# Substitutions in a nanobody designed against a PaaI family thioesterase

The target was a PaaI family thioesterase from *Rhodovulum sulfidophilum*.

Target sequence: MEIAERHSNAEGRMHGGVIASLLDAACGLPVRFIAPETDLVRAVTLTLSVSYIAAPKGPRVRATGRITGGGHRLVFSSGEVRDTDGRLIATATGSFKRLAPAAPGPTSKEPT

Starting nanobody, numbered sequentially rather than by an antibody scheme: QVQLVESGGGSVQAGGSLRLSCAASGYISRNSIFGWFRQAPGKEREGVAALIAGSGRTYYADSVKGRFTVSLDNAKNTVYLQMNSLKPEDTALYYCAAVFVFTLGFLDPDAYDYWGQGTQVTVSA

Here is the predicted structure of the unmutated complex.
């Protein structure tokens, strides 16, 4: 009984830097996956504002994100991290820039 | 409140086809993800197919790739699972699931917040 509890506690702790990295991914992934292009779009983080709410109690957390606004190139997103009991651990808001596809264009010059 | 109602289950012989439907009441947004899951007797619930509403991207378990197709009719708020070339091992209770925020783990039941009651699919040899 006591041995199982010690192992769980030792494996479950997450530091604030890890939580921020999860929130960057959670906010950014919908920007990449929810785009009109058929291939995954590359994107870069412009801003990310994180609020730390509570310490995680276990080893597992769930990060979720959603697009909240913007246009095709500049996209706003929000994210949450919750533990397995649904307790809110941290939140974030962020802005992202979708990059042009890396696929080669023809050698033709693009009009401006 | 979100509700998911599956239909279209039934009995079919191996090699046959069925189309499952999942009518969703409530708001569907570009951030929504839909999943189909199944649970055979004595087995764990497993992900079968998933669809991202905002892009139409789809994901499939290896065991059903090429045979099953998930789709969404936005006008009817209905998700479909077309099941072709059915095998006896496809026999299971099939569930529709949804989540209205973006998350990874498209075939992971823990990623989904809303669940239907399930519809039985039985495939005879």
């Amino acid at each position: 009984m006591e041995i199982a509890e010690r192992h769980s506690n030792a494996e479950g702790r997450m530091h604030g830097g890890v939580i921020a990295s999860l929130l960057d991914a959670a906010c950014g992934l919908p920007v990449r996956f929810i785009a009109p292009e058929t291939d995954l779009v590359r994107a870069v983080t412009l801003t990310l504002s994180v609020s730390y709410i509570a310490a995680p109690k276990g080893p597992r957390v769930r990060a979720t994100g959603r697009i909240t606004g913007g246009g095709h190139r500049l996209v706003f997103s929000s994210g949450e991290v919750r533990d397995t009991d649904g307790r809110l651990i941290a939140t974030a808001t962020g802005s992202f820039k979708r990059l042009a596809p890396a696929a080669p264009g023809p050698t033709s010059k693009e009009p401006t | 409140q979100v509700q998911l109602v599956e239909s279209g289950g039934g009995s079919v012989q191996a090699g046959g086809s069925l189309r499952l439907s999942c009518a969703a009441s409530g708001y569907i947004s570009r951030n929504s993800i839909f999943g189909w899951f199944r649970q055979a007797p004595g087995k764990e619930r497993e992900g079968v197919a998933a669809l991202i509403a905002g892009s139409g991207r789809t994901y499939y378990a290896d065991s059903v790739k090429g045979r099953f197709t998930v789709s969404l009719d936005n006008a009817k708020n209905t998700v479909y699972l077309q099941m072709n070339s059915l095998k006896p091992e496809d026999t299971a209770l099939y569930y529709c699931a949804a989540v209205f925020v973006f998350t990874l783990g498209f075939l992971d039941p823990d990623a989904y917040d809303y669940w239907g009651q399930g519809t039985q699919v039985t495939v005879s040899a």

All structures and binding outcomes described here were estimated by computation, and none was measured.

## Valine in place of Phe102

Each variant was compared with the reference, the best design so far, initially the starting nanobody. Its Phe102, in CDR3, rested against the target's helical residues Leu29, Pro30, Phe33 and Ile34 and made a backbone hydrogen bond with Gly65 on a strand. Carrying valine there, the binder was predicted to bind far worse. No reliable binding pose emerged, probably because valine was too short to cover this hydrophobic patch.

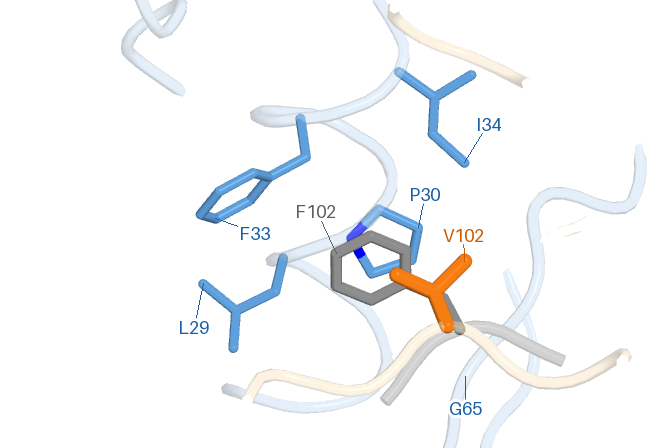
Valine in place of Phe102, laid onto the reference pose, with the old side chain gray, the new one orange, and target Leu29, Pro30, Phe33, Ile34 and Gly65 blue. Throughout, dashed lines are the polar contacts of just the one model drawn; the description keeps to bonds found in a majority of the models.

## Tyrosine in place of Asn31

Asn31, in CDR1, lay against the target's Arg66 and hydrogen-bonded to the backbone of Ile67. The model suggested that tyrosine left affinity far lower than before. The complex could not be modelled with confidence. A bulky ring plausibly could not reproduce the amide's bond to the strand.

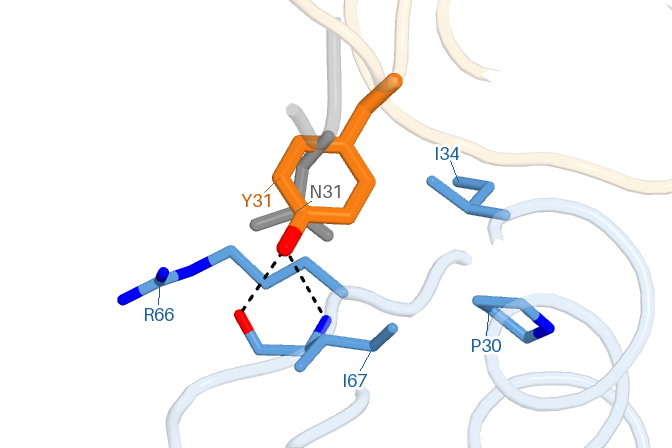
Tyrosine in place of Asn31, with target Pro30, Ile34, Arg66 and Ile67.

## Asparagine in place of Arg30

Arg30, also in CDR1, leaned on the target's Ile34 and Ile67. With asparagine, the variant was computed to be about as tight a binder as the reference, which was retained. The shorter side chain only grazed Ile34, suggesting that the arginine's contacts contributed little.

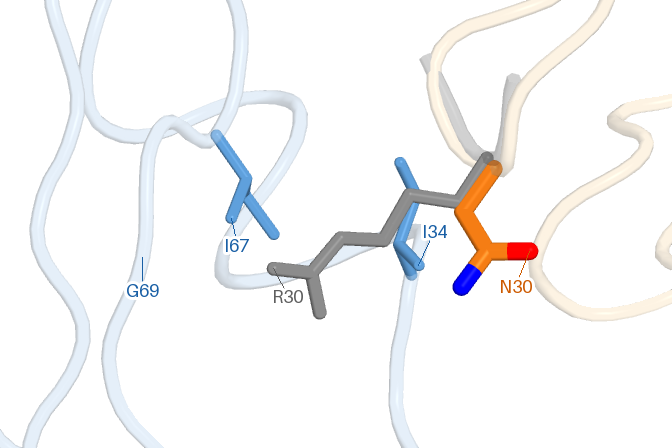
Asparagine in place of Arg30, with target Ile34, Ile67 and Gly69.

## Valine in place of Arg57

Arg57, in CDR2, hydrogen-bonded to the target's backbone at Phe33, Thr38 and Asp39 and lay along the loop residues Asp39 and Leu40. Carrying valine, the binder was expected to bind far worse. It had no dependable pose, probably because valine offered neither the reach nor the hydrogen-bond donors to engage this loop.

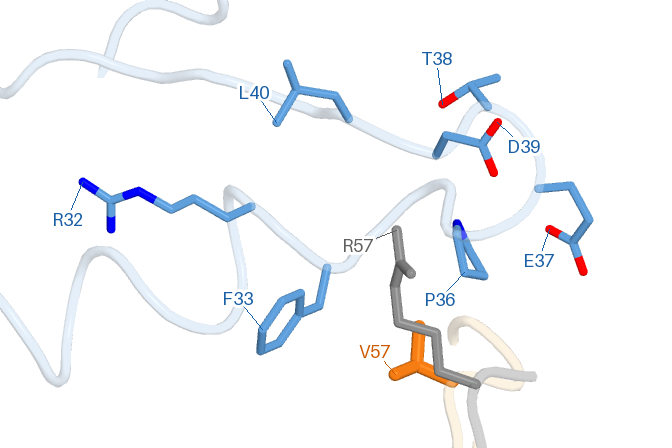
Valine in place of Arg57, with target Phe33, Thr38, Asp39 and Leu40.

## Leucine in place of Phe102

The binder's Phe102 covered the target's Leu29, Pro30, Phe33 and Ile34. The model suggested that leucine lowered affinity greatly, and it found no convincing pose. Leucine is larger than valine and also hydrophobic, so the patch appeared to need the breadth or flatness of a ring.

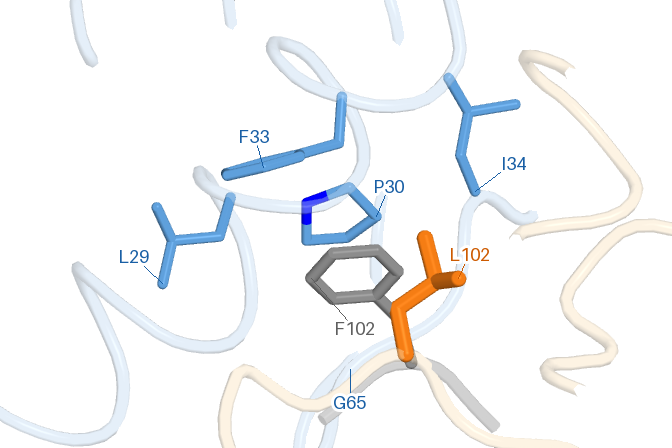
Leucine in place of Phe102, laid onto the reference pose, with target Leu29, Pro30, Phe33, Ile34 and Gly65.

## Tyrosine in place of Phe106

Phe106, in CDR3, sat against the target's Phe33. With tyrosine, the variant was a far looser binder in the prediction. Its placement on the target was uncertain. The only addition was a hydroxyl group, which may have been crowded or buried without a polar partner.

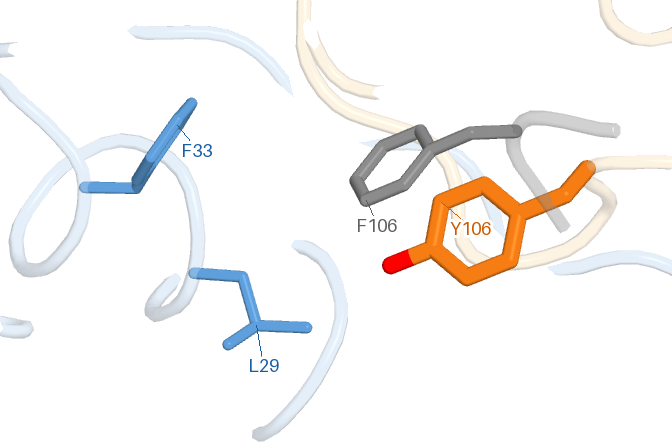
Tyrosine in place of Phe106, with target Leu29 and Phe33.

## Asparagine in place of Phe100

Phe100, in CDR3, had no lasting contact with the target. Carrying asparagine, the binder was predicted to bind better, and this variant became the reference. Asn100 merely brushed the target's Arg66, too little to explain the gain. Removing the ring may have let CDR3 settle more favorably.

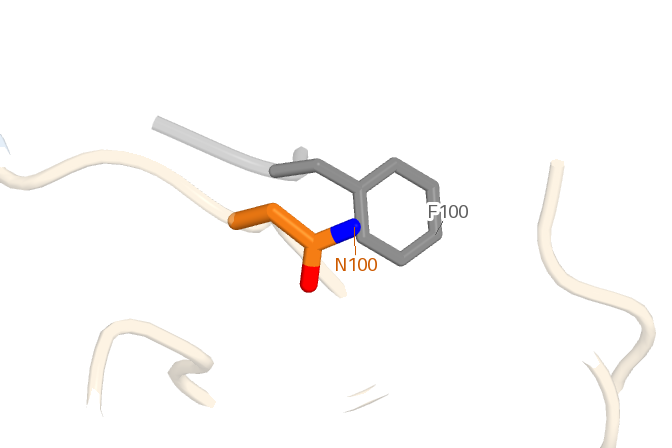
Asparagine in place of Phe100, with no target residue near enough to be drawn.

## Threonine in place of Ser55

Ser55, in CDR2, hydrogen-bonded to the backbone of the target's Phe33. The model suggested that threonine left affinity far below that of the reference. Thr55 touched the target's Ile34 but lost the hydrogen bond. Its extra methyl group probably kept the hydroxyl from its former position.

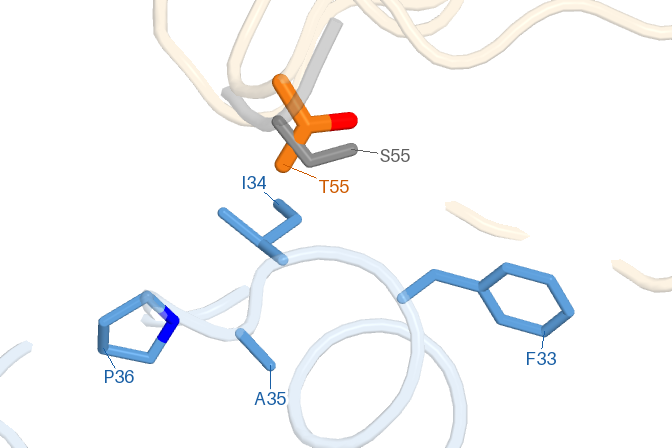
Threonine in place of Ser55, with target Phe33, Ile34, Ala35 and Pro36.

## Phenylalanine in place of Asn31

Asn31 now touched the target's Arg66 and Ile67 and retained its bond to the Ile67 backbone. With phenylalanine, the variant was computed to be a much looser binder. The pose shifted and Phe31 made no sustained contact. The binder's Leu104 gained contacts with target Leu22, Ala25 and Ala26, but its Arg30 left Ile67 and its Phe102 left Phe33. A ring unable to bond to the strand had apparently displaced the nanobody.

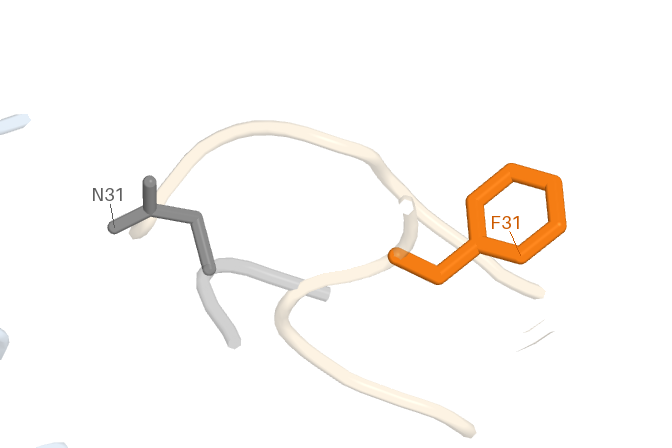
Phenylalanine in place of Asn31, with the old binder laid onto the new pose and no target residue near enough to be drawn.

## Aspartate in place of Ser29

Ser29, in CDR1, made no persistent contact with the target. Carrying aspartate, the binder was expected to bind better, and the reference thereafter held both Asp29 and Asn100. Asp29 formed a salt bridge with the target's Arg66, and the backbone of Asn100 gained a hydrogen bond to the same arginine. The added negative charge probably held that flexible, positive side chain between CDR1 and CDR3.

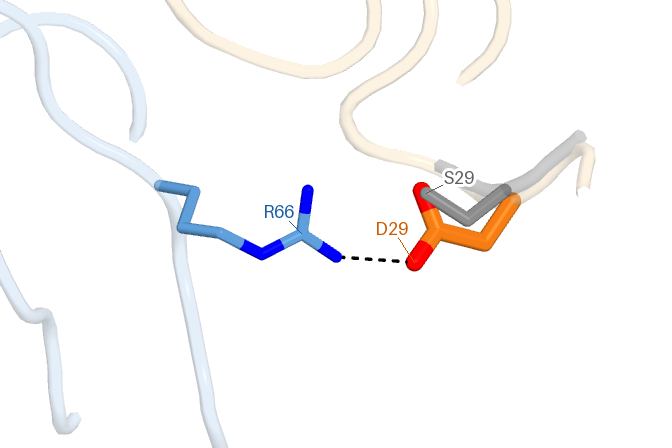
Aspartate in place of Ser29, with target Arg66.

## Lysine in place of Ile52

Ile52, in CDR2, pressed against the target's Phe33. The model suggested that lysine left affinity much lower than before. No trustworthy pose was obtained. A flexible, charged side chain was probably a poor replacement for a compact hydrophobic one in this nonpolar contact.

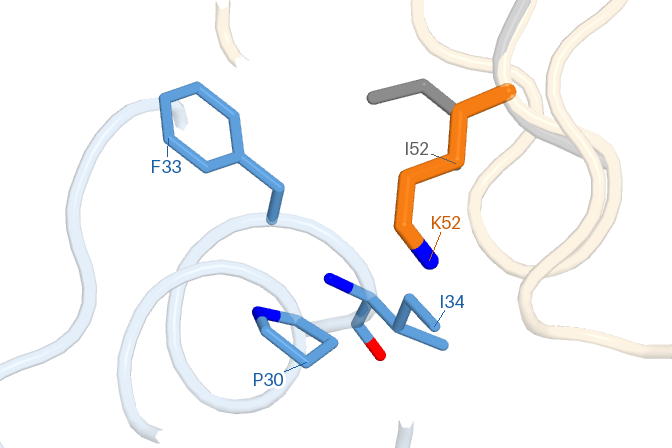
Lysine in place of Ile52, laid onto the reference pose, with target Pro30, Phe33 and Ile34.

## Glutamine in place of Asn31

Asn31 met the target's strand at Arg66 and Ile67, bonding to the latter's backbone. With glutamine, the variant was modelled as roughly as tight a binder as the reference, and it was not adopted. Gln31 kept these interactions and also reached target Ile34, suggesting that the amide mattered more than its exact length. Elsewhere, the binder's Asp113 regained a salt bridge to target Arg62 seen in the starting design, while its Arg30 lost Ile67 and its Arg57 lost the bonds to Thr38 and Asp39.

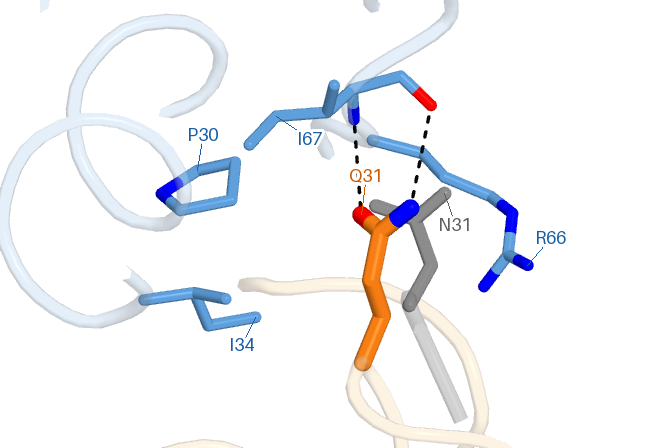
Glutamine in place of Asn31, with target Pro30, Ile34, Arg66 and Ile67.

## Glycine in place of Val101

Val101, in CDR3, lay over the target's Thr64 and Arg66. Carrying glycine, the binder was predicted to bind much like the reference, which stayed unchanged. Gly101 only skimmed target Gly65 and Arg66. The binder's Asn31 lost its packing against Ile67, and its Asp113 paired with Arg62. The valine side chain thus seemed dispensable.

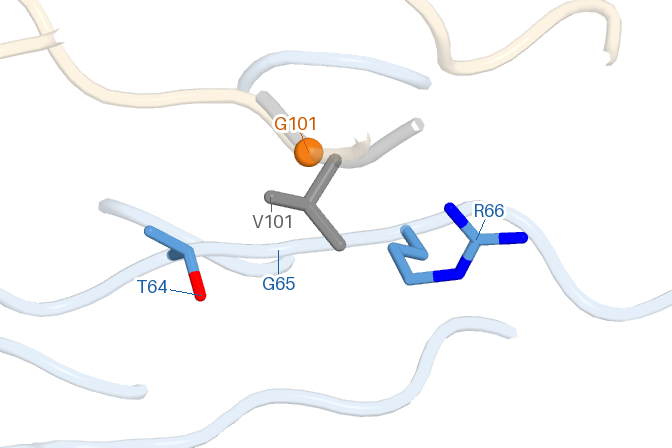
Glycine in place of Val101, with target Thr64, Gly65 and Arg66.

## Leucine in place of Ile52

The binder's Ile52 adjoined the ring of target Phe33. The model suggested that leucine left affinity lower, though the loss was smaller than with lysine. Leu52 still touched Phe33, so the contacts did not explain the decline. Isoleucine's branching close to the backbone may have fitted better.

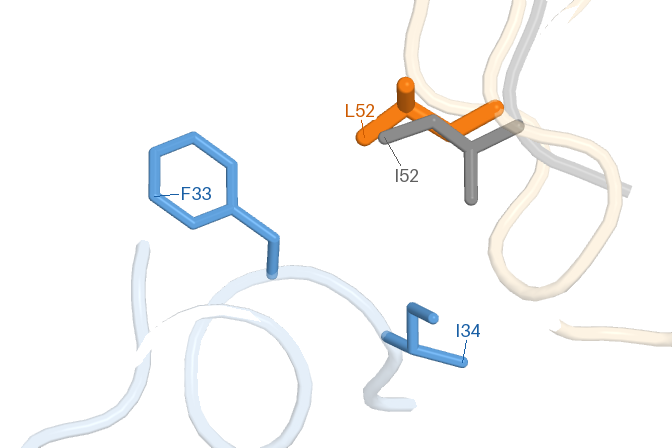
Leucine in place of Ile52, with target Phe33 and Ile34.

## Glycine in place of Phe102

Phe102 joined the target's helical patch, through its ring, to Gly65, through its backbone. With glycine, the variant was computed to be a far looser binder. As with valine and leucine, no credible pose was found. All of these residues could in principle form the backbone bond, which pointed to the ring as the essential feature.

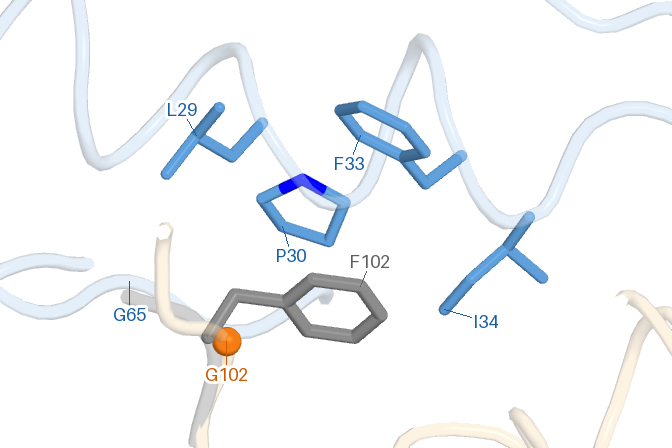
Glycine in place of Phe102, laid onto the reference pose, with target Leu29, Pro30, Phe33, Ile34 and Gly65.

## Tyrosine in place of Asn31, alongside Asp29 and Asn100

In this reference, Asn31 still touched target Arg66 and Ile67 and bonded to the Ile67 backbone. Carrying tyrosine, the binder was predicted to bind far worse. This time Tyr31 was placed against target Pro30, Ile34, Arg66 and Ile67, but without the hydrogen bond. The binder also lost the contacts of Arg30 with Ile67, Asn100 with Arg66 and Phe106 with Phe33, although Leu104 reached Ala25 and Asp113 paired with Arg62. Broader packing apparently could not make up for the missing bond and the disturbed neighbors.

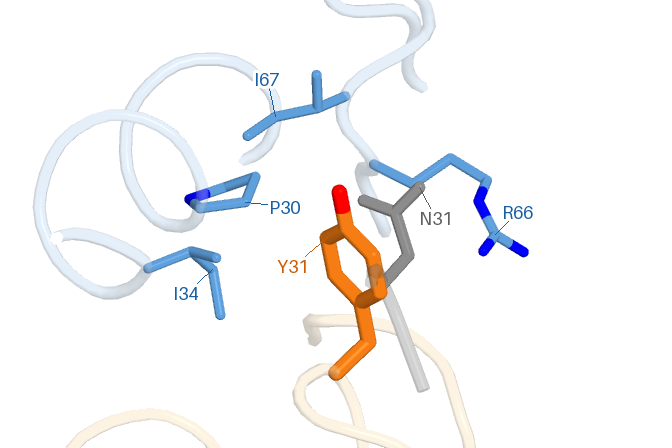
Tyrosine in place of Asn31, with target Pro30, Ile34, Arg66 and Ile67.

## Aspartate in place of Ser55

Ser55 bonded to the backbone of target Phe33 and by now also touched Ile34. The model suggested that aspartate left affinity far lower. Asp55 made no stable contact and the pose moved. The binder's Arg57 lost its bonds to Thr38 and Asp39, and its Tyr59 lost contact with Phe33, while Phe102, Leu104 and Asp113 picked up target Ile67, Met1 and Arg62, respectively. Serine probably donated its hydrogen bond to a backbone carbonyl, which a carboxylate could not do.

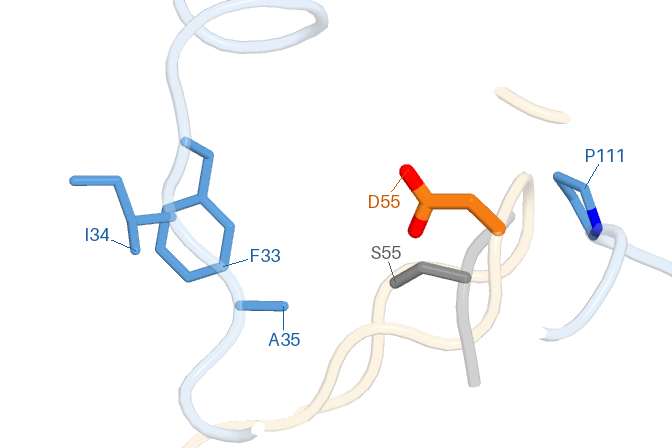
Aspartate in place of Ser55, with target Phe33, Ile34, Ala35 and Pro111.

## Glutamate in place of Asn100

Asn100 hydrogen-bonded through its backbone to the target's Arg66. With glutamate, the variant was a looser binder in the prediction. Glu100 kept that bond but formed no salt bridge. The binder's Val101 lost contact with Arg66 and its Thr103 lost a bond to the Ala63 backbone, while Leu104 gained Phe33 and Asp113 gained Arg62. Since both phenylalanine and glutamate fared worse than asparagine, a small, neutral residue may have best suited the conformation of CDR3.

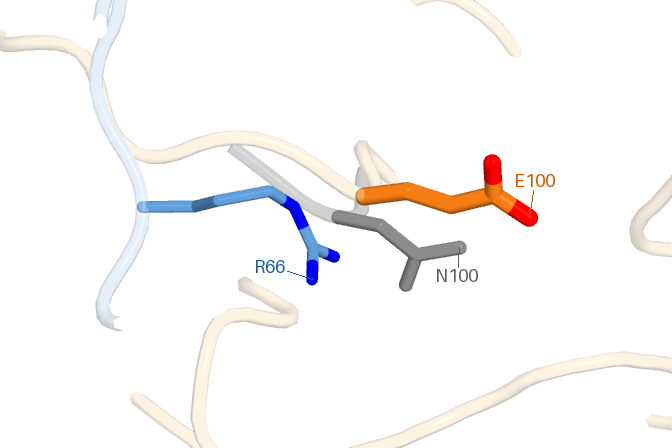
Glutamate in place of Asn100, with target Arg66.

## The resulting design

The best design carried asparagine in place of Phe100 and aspartate in place of Ser29. It was predicted to bind far better than the starting nanobody, with a confidently modelled interface.

Final sequence: QVQLVESGGGSVQAGGSLRLSCAASGYIDRNSIFGWFRQAPGKEREGVAALIAGSGRTYYADSVKGRFTVSLDNAKNTVYLQMNSLKPEDTALYYCAAVNVFTLGFLDPDAYDYWGQGTQVTVSA

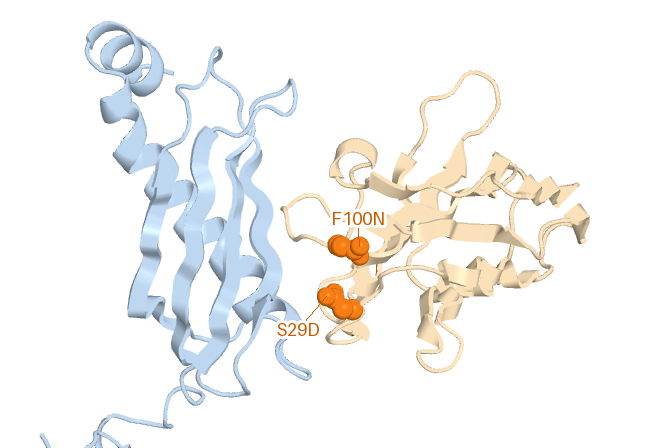
The whole final complex, with the target pale blue, the binder pale orange, and the Asp29 and Asn100 side chains as orange spheres.

## What the target wanted from a binder

The predictions favored close hydrophobic packing on the target's Leu29, Pro30, Phe33 and Ile34. On the binder, this meant phenylalanine at 102 and 106 and isoleucine at 52, with Tyr59 and Leu104 also in contact. Even conservative replacements at 52, 102 and 106 lowered predicted affinity.

Around that patch, the predictions favored side chains that bonded to the target's backbone: a small serine at binder position 55 for Phe33, a long arginine at 57 for the loop at Thr38 and Asp39, and an amide at 31 for Ile67. Aromatic rings at 31, threonine or aspartate at 55, and valine at 57 were the choices to avoid. Positions 30 and 101 each tolerated the smaller residue tried.

Both predicted gains came at binder positions that had lacked steady contact, near the target's Arg66. The model favored aspartate at 29 to pair with that arginine, but neutral asparagine over glutamate at 100, so an opposite charge seemed useful only where it could form the pair. A salt bridge alone was no guide either: the one between binder Asp113 and target Arg62 recurred in variants predicted to bind no better, and it was absent from the best design.